Researcher: The target is the divalent-cation tolerance protein CutA from Enterobacterales: MSDRPVCDVVVILCTAPDESCAQRLAKLLLEMQLAACVTLLPGAQSLYYWEGRLEQQTEVQMLIKSDISHQQALLAHLKHHHPYETPELLVLPVVGGDSDYLTWLNASLR

The starting antibody Fv is: VH: QVQLQESGPGLVKPSQTLSLTCSFSGFPLPRYSQRIGWIRQPSGKGLEWLAHILNSGSAYYNPSLKSRLTISKDTSKNQVSLKITSVTAADTAVYFCAHSGIDGVAFAYWGQGTLVTVSS VL: DIQMTQSTSSLSASVGDRVTITCRASQSIAFVLNWYQQKPGKAVKLLIYYADELESGVPSRFSGSGSGTDYTLTISSLQQEDFATYFCQQDLLVPYTFGQGTKLEIK

Computed backbone of the complex, before any changes:
């Protein structure tokens, strides 16, 4: 039995190729109530090696706010509907925050 | 620009294996999770998704037919193949190859279809 | 499996009419719903994806709407080339499933 909502909050990092894609993925997660809020940061520059070449891409960074109990389903749906074969999907535990905000976040999830 | 062409046997006897091949060209984004696969339509009936394969080689199958289906990809020939074992008259249909295209969603591009008849 | 129902199997209309075709899912598919057009002798054509996104090259007289379980395809002013069969398809969960189709015929 969860002791406090604030202990179970996570932020998922995911990048999308453009803002249209990022908005569709965000809408999907929100409509399924798997995320409480998705913040989109356009203009991100991603540099990485892919098949031996240094790639540089302009992407949209997604900050997806959810909790541990919805995390598995969130990651599964996000991966399934993401246009990349191997999308960025990183989970960051939230160690604390404003109690009113965290309460709202947990109340927004199914 | 994107082109899909089905090739199949036309006529197959019951209990045999139906083999279909889709040749494709013009797909520009290799890192996207693009799906290419097979949808069939029996005469006068609706569309039924059968299987698809991703660029990675990961395959997905309609559970109702999974034990009889095998989808494979030959990247050197730009071909995707479907095999259906133990065919019956219920497998008579037009078979379409379809590809998700740039966005990796929906089936944005379809071939013209190839009729396969299962008959003795 | 998610069943997709198009309650109208055929529909008669005249050029210039506003036409609405409906599709219902057996459970929520959020908005992950595609519309296709099929004409005899031609490749199947994607019209709408994600319920309301128009595919490139599709005329603006086509539009889609809906969320959850109920979806519609609308043709605002019917043209001669629009007489065809229209299918909806849910794309949320495997197995992907199609509606039975709605044939749009000349009145």
């Amino acid at each position: 039995m969860s002791d406090r909502p604030v202990c179970d909050v996570v932020v998922i990092l995911c990048t999308a190729p453009d803002e249209s894609c990022a908005q569709r993925l965000a809408k999907l997660l929100l409509e399924m109530q798997l995320a409480a809020c998705v913040t989109l940061l356009p203009g991100a520059q991603s540099l990485y090696y892919w098949e031996g070449r240094l790639e540089q891409q302009t992407e949209v960074q997604m900050l997806i706010k959810s909790d541990i109990s919805h995390q598995q389903a969130l990651l599964a749906h996000l991966k399934h509907h993401h246009p990349y074969e191997t999308p960025e999907l990183l989970v960051l535990p939230v160690v604390g925050g404003d109690s009113d905000y965290l309460t709202w976040l947990n109340a927004s999830l199914r | 620009q994107v082109q899909l062409q089905e090739s199949g046997p036309g006529l197959v006897k019951p209990s045999q294996t139906l083999s279909l091949t889709c040749s494709f060209s013009g797909f520009p984004l290799p890192r996207y999770s693009q799906r290419i696969g097979w949808i069939r339509q029996p005469s006068g009936k609706g569309l039924e998704w059968l299987a698809h394969i991703l660029n990675s080689g990961s395959a997905y199958y309609n559970p109702s037919l999974k034990s009889r289906l095998t989808i494979s990809k030959d990247t050197s020939k730009n071909q995707v193949s479907l095999k259906i074992t133990s065919v019956t008259a219920a497998d008579t249909a037009v078979y379409f190859c379809a590809h998700s295209g740039i966005d990796g969603v929906a089936f944005a591009y379809w071939g013209q279809g190839t009729l396969v008849t299962v008959s003795s | 499996d998610i069943q997709m129902t198009q309650s109208t199997s055929s529909l008669s209309a005249s050029v210039g009419d506003r036409v609405t075709i409906t599709c219902r899912a057996s459970q929520s598919i959020a908005f992950v719903l595609n519309w296709y057009q099929q004409k005899p002798g031609k490749a199947v054509k994607l019209l709408i994806y994600y319920a309301d996104e128009l595919e490139s090259g599709v005329p603006s007289r086509f539009s889609g709407s809906g969320s959850g379980t109920d979806y519609t395809l609308t043709i605002s002013s019917l043209q001669q080339e629009d007489f065809a069969t229209y299918f909806c398809q849910q794309d949320l969960l495997v197995p992907y499933t199609f509606g039975q189709g709605t044939k749009l015929e000349i009145k």

Modeller: All structures and binding outcomes here are computed predictions, not assay measurements.

Researcher: Numbering each chain sequentially, can heavy-chain R31G with S33A be regarded as beneficial?

Modeller: No, the pair is predicted to be inconsequential, so we keep the starting design. Glycine gives up arginine's salt bridge to target E59 and contacts with Y48, W50 and Y84. It gains a backbone hydrogen bond to target E85, and heavy-chain D103 pairs with target R24, which may compensate. Alanine retains serine's backbone bond to target P83.

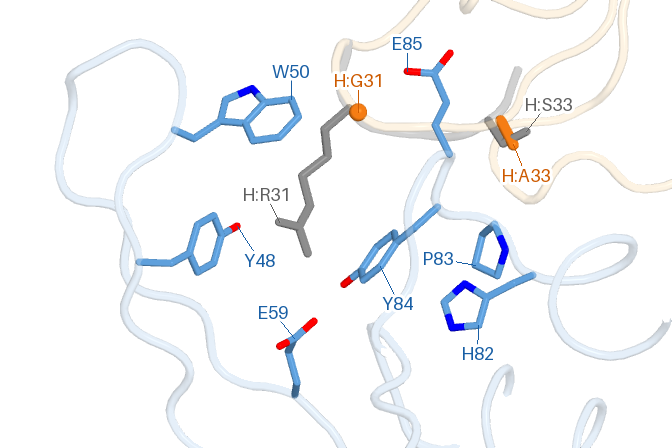
Heavy-chain R31G and S33A, old side chains gray and new orange, with target residues including Y48, E59, Y84 and E85 in blue. In every panel, a dashed line is a polar contact in that particular model; the text goes by what most predictions agree on, which may be fewer bonds.

Researcher: Heavy-chain Y32L with light-chain L92N: good idea or bad?

Modeller: Bad; predicted binding drops. The tyrosine rests against target P17, P83 and Y84, and the original leucine against target H81. The variant has no reliable bound structure, so neither change can be singled out.

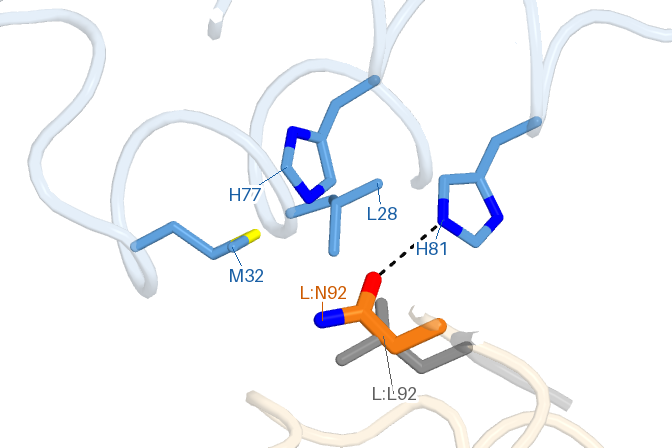
Light-chain L92N near target L28, M32, H77 and H81.

Researcher: If we make light-chain F31E, do we lose affinity?

Modeller: Yes, predicted affinity falls sharply. Phenylalanine lies against target K27, L28 and E31. The variant cannot be placed with confidence, but removing that ring and putting a negative charge near target E31 are plausible causes.

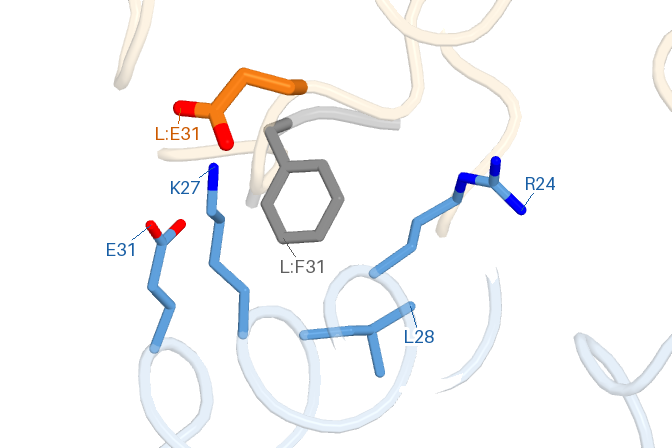
Light-chain F31E near target R24, K27, L28 and E31.

Researcher: How would you describe the impact of heavy-chain S33K with light-chain S28N?

Modeller: Positive, by prediction, making this the best design so far. Lysine keeps the backbone bond to target P83 and reaches the backbone of K79, H80 and H82, where carbonyls at a helix end should welcome its charge. Asparagine hydrogen-bonds to target E31, where serine had no lasting contact. Either change could be responsible.

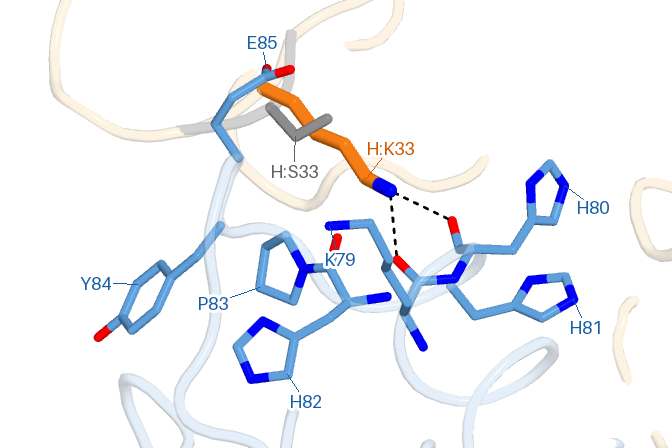
Heavy-chain S33K beside target K79 through E85.

Researcher: Can adding heavy-chain S58T and light-chain V32S be considered beneficial?

Modeller: Yes, predicted binding improves, and both carry forward. Their own contacts don't explain it: heavy-chain 58 still has no stable partner, and light-chain 32 still only grazes target L28 and H81. Elsewhere, heavy-chain R35 gains a bond to the target's H80 backbone, and heavy-chain V105 meets target H81.

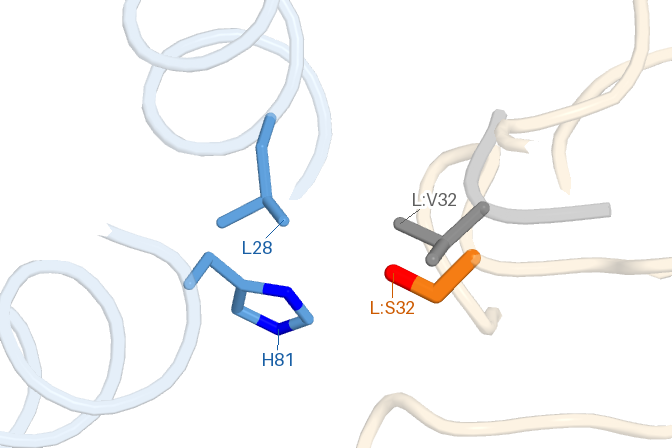
Light-chain V32S near target L28 and H81.

Researcher: Heavy-chain V105I with light-chain L93I: good or bad for binding?

Modeller: Neither, really. Modelled binding holds steady, and neither is kept. The larger heavy-chain residue touches target H80 as well as H81, while the light-chain one loosens against target H77, so the effects may cancel.

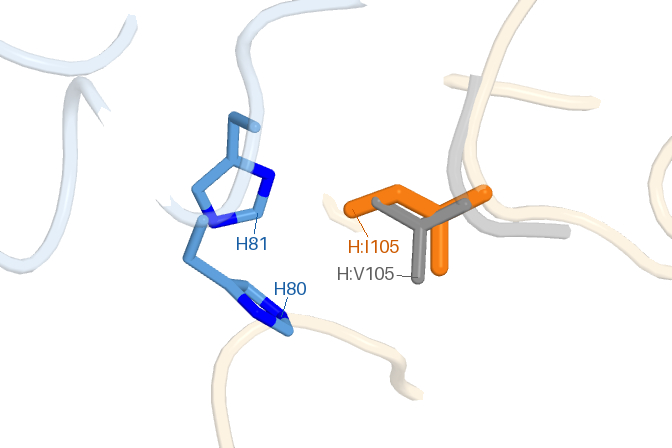
Heavy-chain V105I near target H80 and H81.

Researcher: If we make heavy-chain S100N, do we lose affinity?

Modeller: No, we are predicted to gain it, and this becomes the best design so far. Neither residue holds on to the target, so the effect is probably indirect, perhaps through loop shape. Heavy-chain K33 and light-chain Y96 gain hydrogen bonds to target H80, while some contact with target E85 goes.

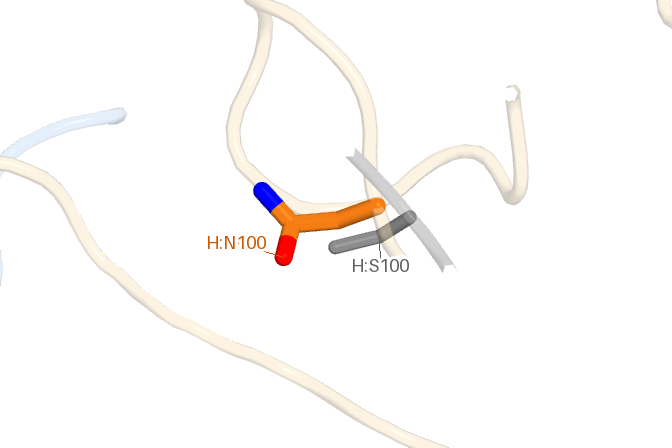
Heavy-chain S100N, with no target residue near enough to draw.

Researcher: What is the impact of heavy-chain R31G with I36V?

Modeller: Negative, the prediction says. Glycine keeps the backbone bond to target E85 but loses the E59 salt bridge and the packing against Y48 and Y84. Heavy-chain 36 has no persistent contact either way. Unlike the earlier R31G step, nothing new offsets the loss, though I36V may also contribute.

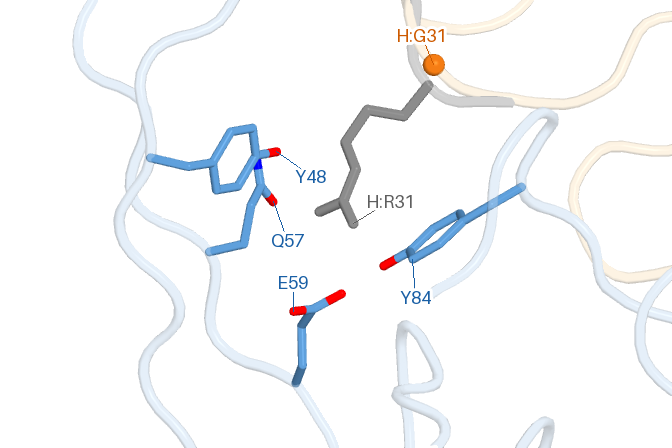
Heavy-chain R31G near target Y48, Q57, E59 and Y84.

Researcher: Can light-chain D52Q be regarded as beneficial?

Modeller: No, it is inconsequential in the prediction and is left out. Both residues merely brush target K27. Light-chain E53 loses its salt bridge to target R24, while heavy-chain R31 picks up target W50.

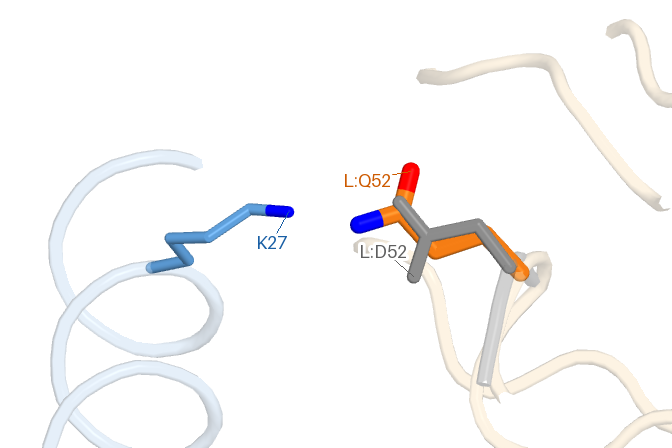
Light-chain D52Q near target K27.

Researcher: Heavy-chain I102D with light-chain F31M: good idea or bad?

Modeller: Bad; expected binding drops. Methionine fails to maintain phenylalanine's contacts with target K27 and E31, suggesting that a flexible chain substitutes poorly for a flat ring. Heavy-chain 102 only skims target P83 before and after, though its new charge could matter.

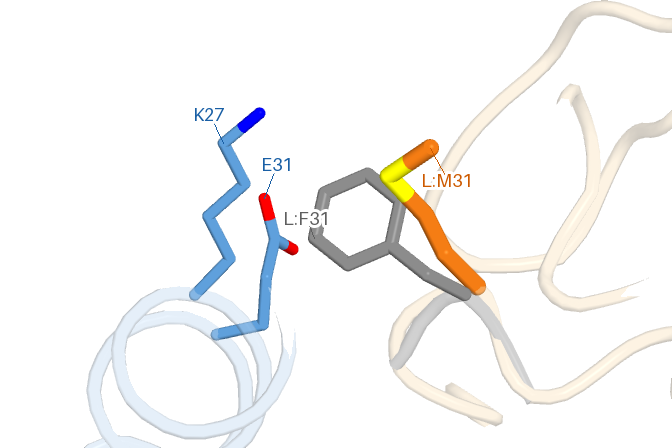
Light-chain F31M near target K27 and E31.

Researcher: With heavy-chain N55Y and light-chain Y50E, do we lose affinity?

Modeller: Yes, computed affinity falls. Light-chain Y50 lies against target R24 and L28 and hydrogen-bonds to their backbone. Glutamate keeps only the R24 packing, and light-chain E53 loses its salt bridge there, so extra negative charge seems no substitute for the tyrosine. Heavy-chain 55 stays at the fringe of target E85.

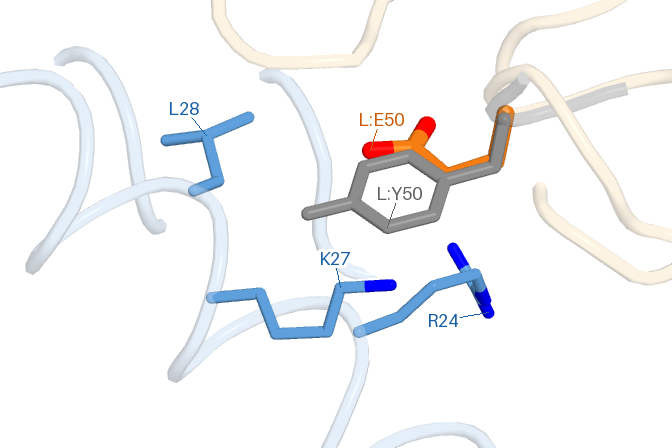
Light-chain Y50E near target R24, K27 and L28.

Researcher: How would you describe the impact of heavy-chain V105L with light-chain Y50L?

Modeller: Strongly negative, as modelled. The light-chain leucine loses tyrosine's hydrogen bonds and scarcely reaches target L28. Heavy-chain 105 shifts from target H81 to H80, and heavy-chain R35 loses its bond there. Both tyrosine replacements suggest the ring and hydroxyl matter, but neither comes alone.

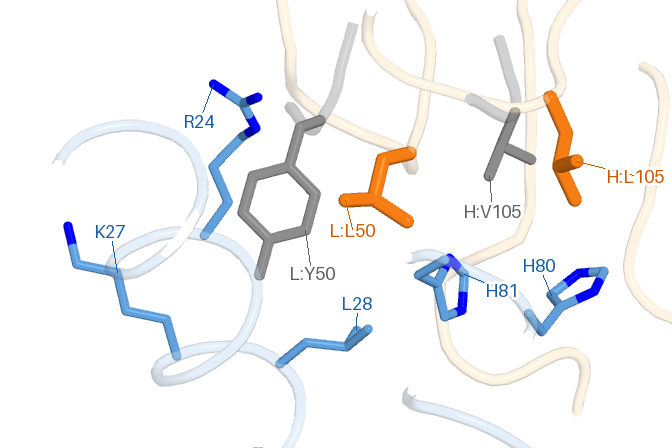
Light-chain Y50L and heavy-chain V105L near target R24, K27, L28, H80 and H81.

Researcher: Can heavy-chain K33T with light-chain F31R be called beneficial?

Modeller: No, the pair is predicted to be highly detrimental. Threonine bonds to the target backbone at P83, Y84 and E85 but misses K79, H80 and H82, probably for lack of length. Arginine retains phenylalanine's contact with target E31 but not K27, and light-chain N28 lets go of target E31.

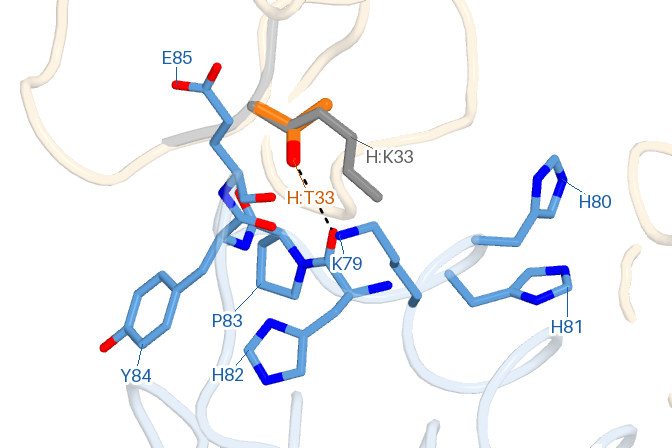
Heavy-chain K33T beside target K79 through E85.

Researcher: Heavy-chain D103I with light-chain Y96R: good or bad?

Modeller: Bad; modelled binding drops. Arginine loses tyrosine's hydrogen bond and packing with target H80, a plausible cause. Heavy-chain 103 has only glancing contacts either way, though removing its charge near target R24 could contribute.

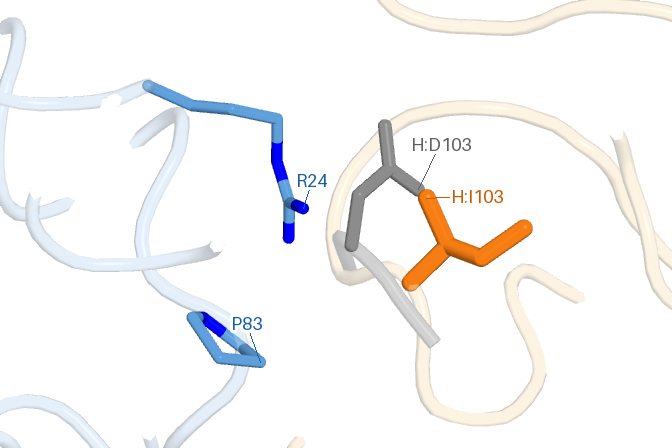
Heavy-chain D103I near target R24 and P83.

Researcher: If we make light-chain N28S and S32P, do we lose affinity?

Modeller: Yes, predicted affinity falls steeply. Serine gives up asparagine's hold on target E31. Proline sits closer against target L28 and H81, yet light-chain A30 loses target L28 and M32, perhaps because proline's rigid backbone distorts the loop.

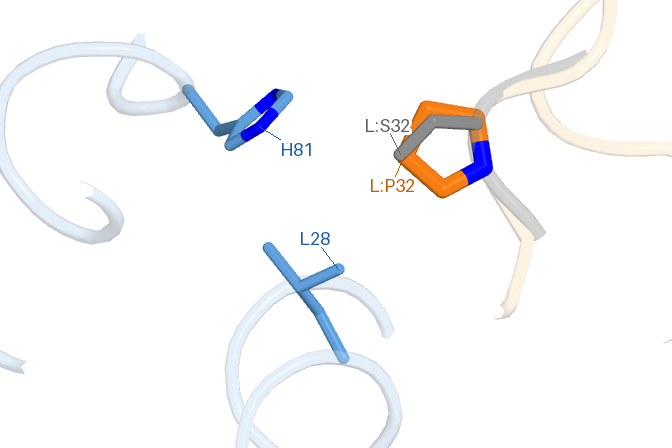
Light-chain S32P near target L28 and H81.

Researcher: Which design ranks best overall?

Modeller: The one with heavy-chain S33K, S58T and S100N plus light-chain S28N and V32S, predicted to bind far better than the start: VH: QVQLQESGPGLVKPSQTLSLTCSFSGFPLPRYKQRIGWIRQPSGKGLEWLAHILNSGTAYYNPSLKSRLTISKDTSKNQVSLKITSVTAADTAVYFCAHNGIDGVAFAYWGQGTLVTVSS VL: DIQMTQSTSSLSASVGDRVTITCRASQNIAFSLNWYQQKPGKAVKLLIYYADELESGVPSRFSGSGSGTDYTLTISSLQQEDFATYFCQQDLLVPYTFGQGTKLEIK

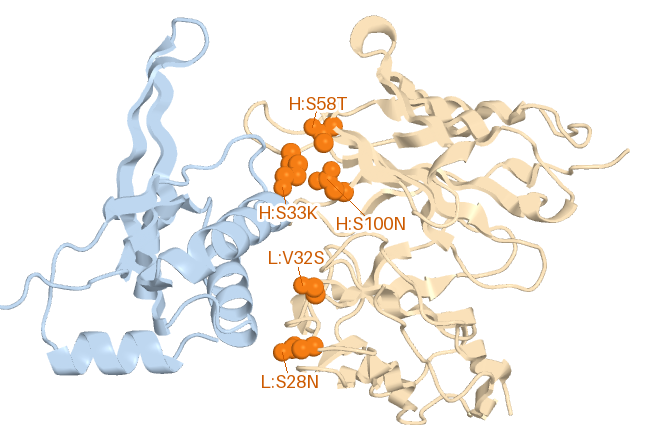
The whole final complex, target pale blue and binder pale orange, with side chains that differ from the start as orange spheres.

Researcher: What does this target want from a binder?

Modeller: On the heavy chain, the predictions favor a long, positive residue at 33 to reach the target backbone around H80, and tyrosine at 32 against target P17, P83 and Y84. Arginine at heavy-chain 31 pairs with target E59, though its value seems to depend on context. Asparagine at heavy-chain 100 helps without steady contact.

On the light chain, they favor phenylalanine at 31 and tyrosine at 50 along the target helix from R24 to E31, a hydrogen-bond donor at 28 that reaches target E31, and tyrosine at 96 for target H80. Of these light-chain preferences, only the phenylalanine has support from a lone change.

They disfavor swapping those aromatic rings for charged or aliphatic side chains and, on the evidence of paired changes, shortening heavy-chain K33 or placing proline at light-chain 32.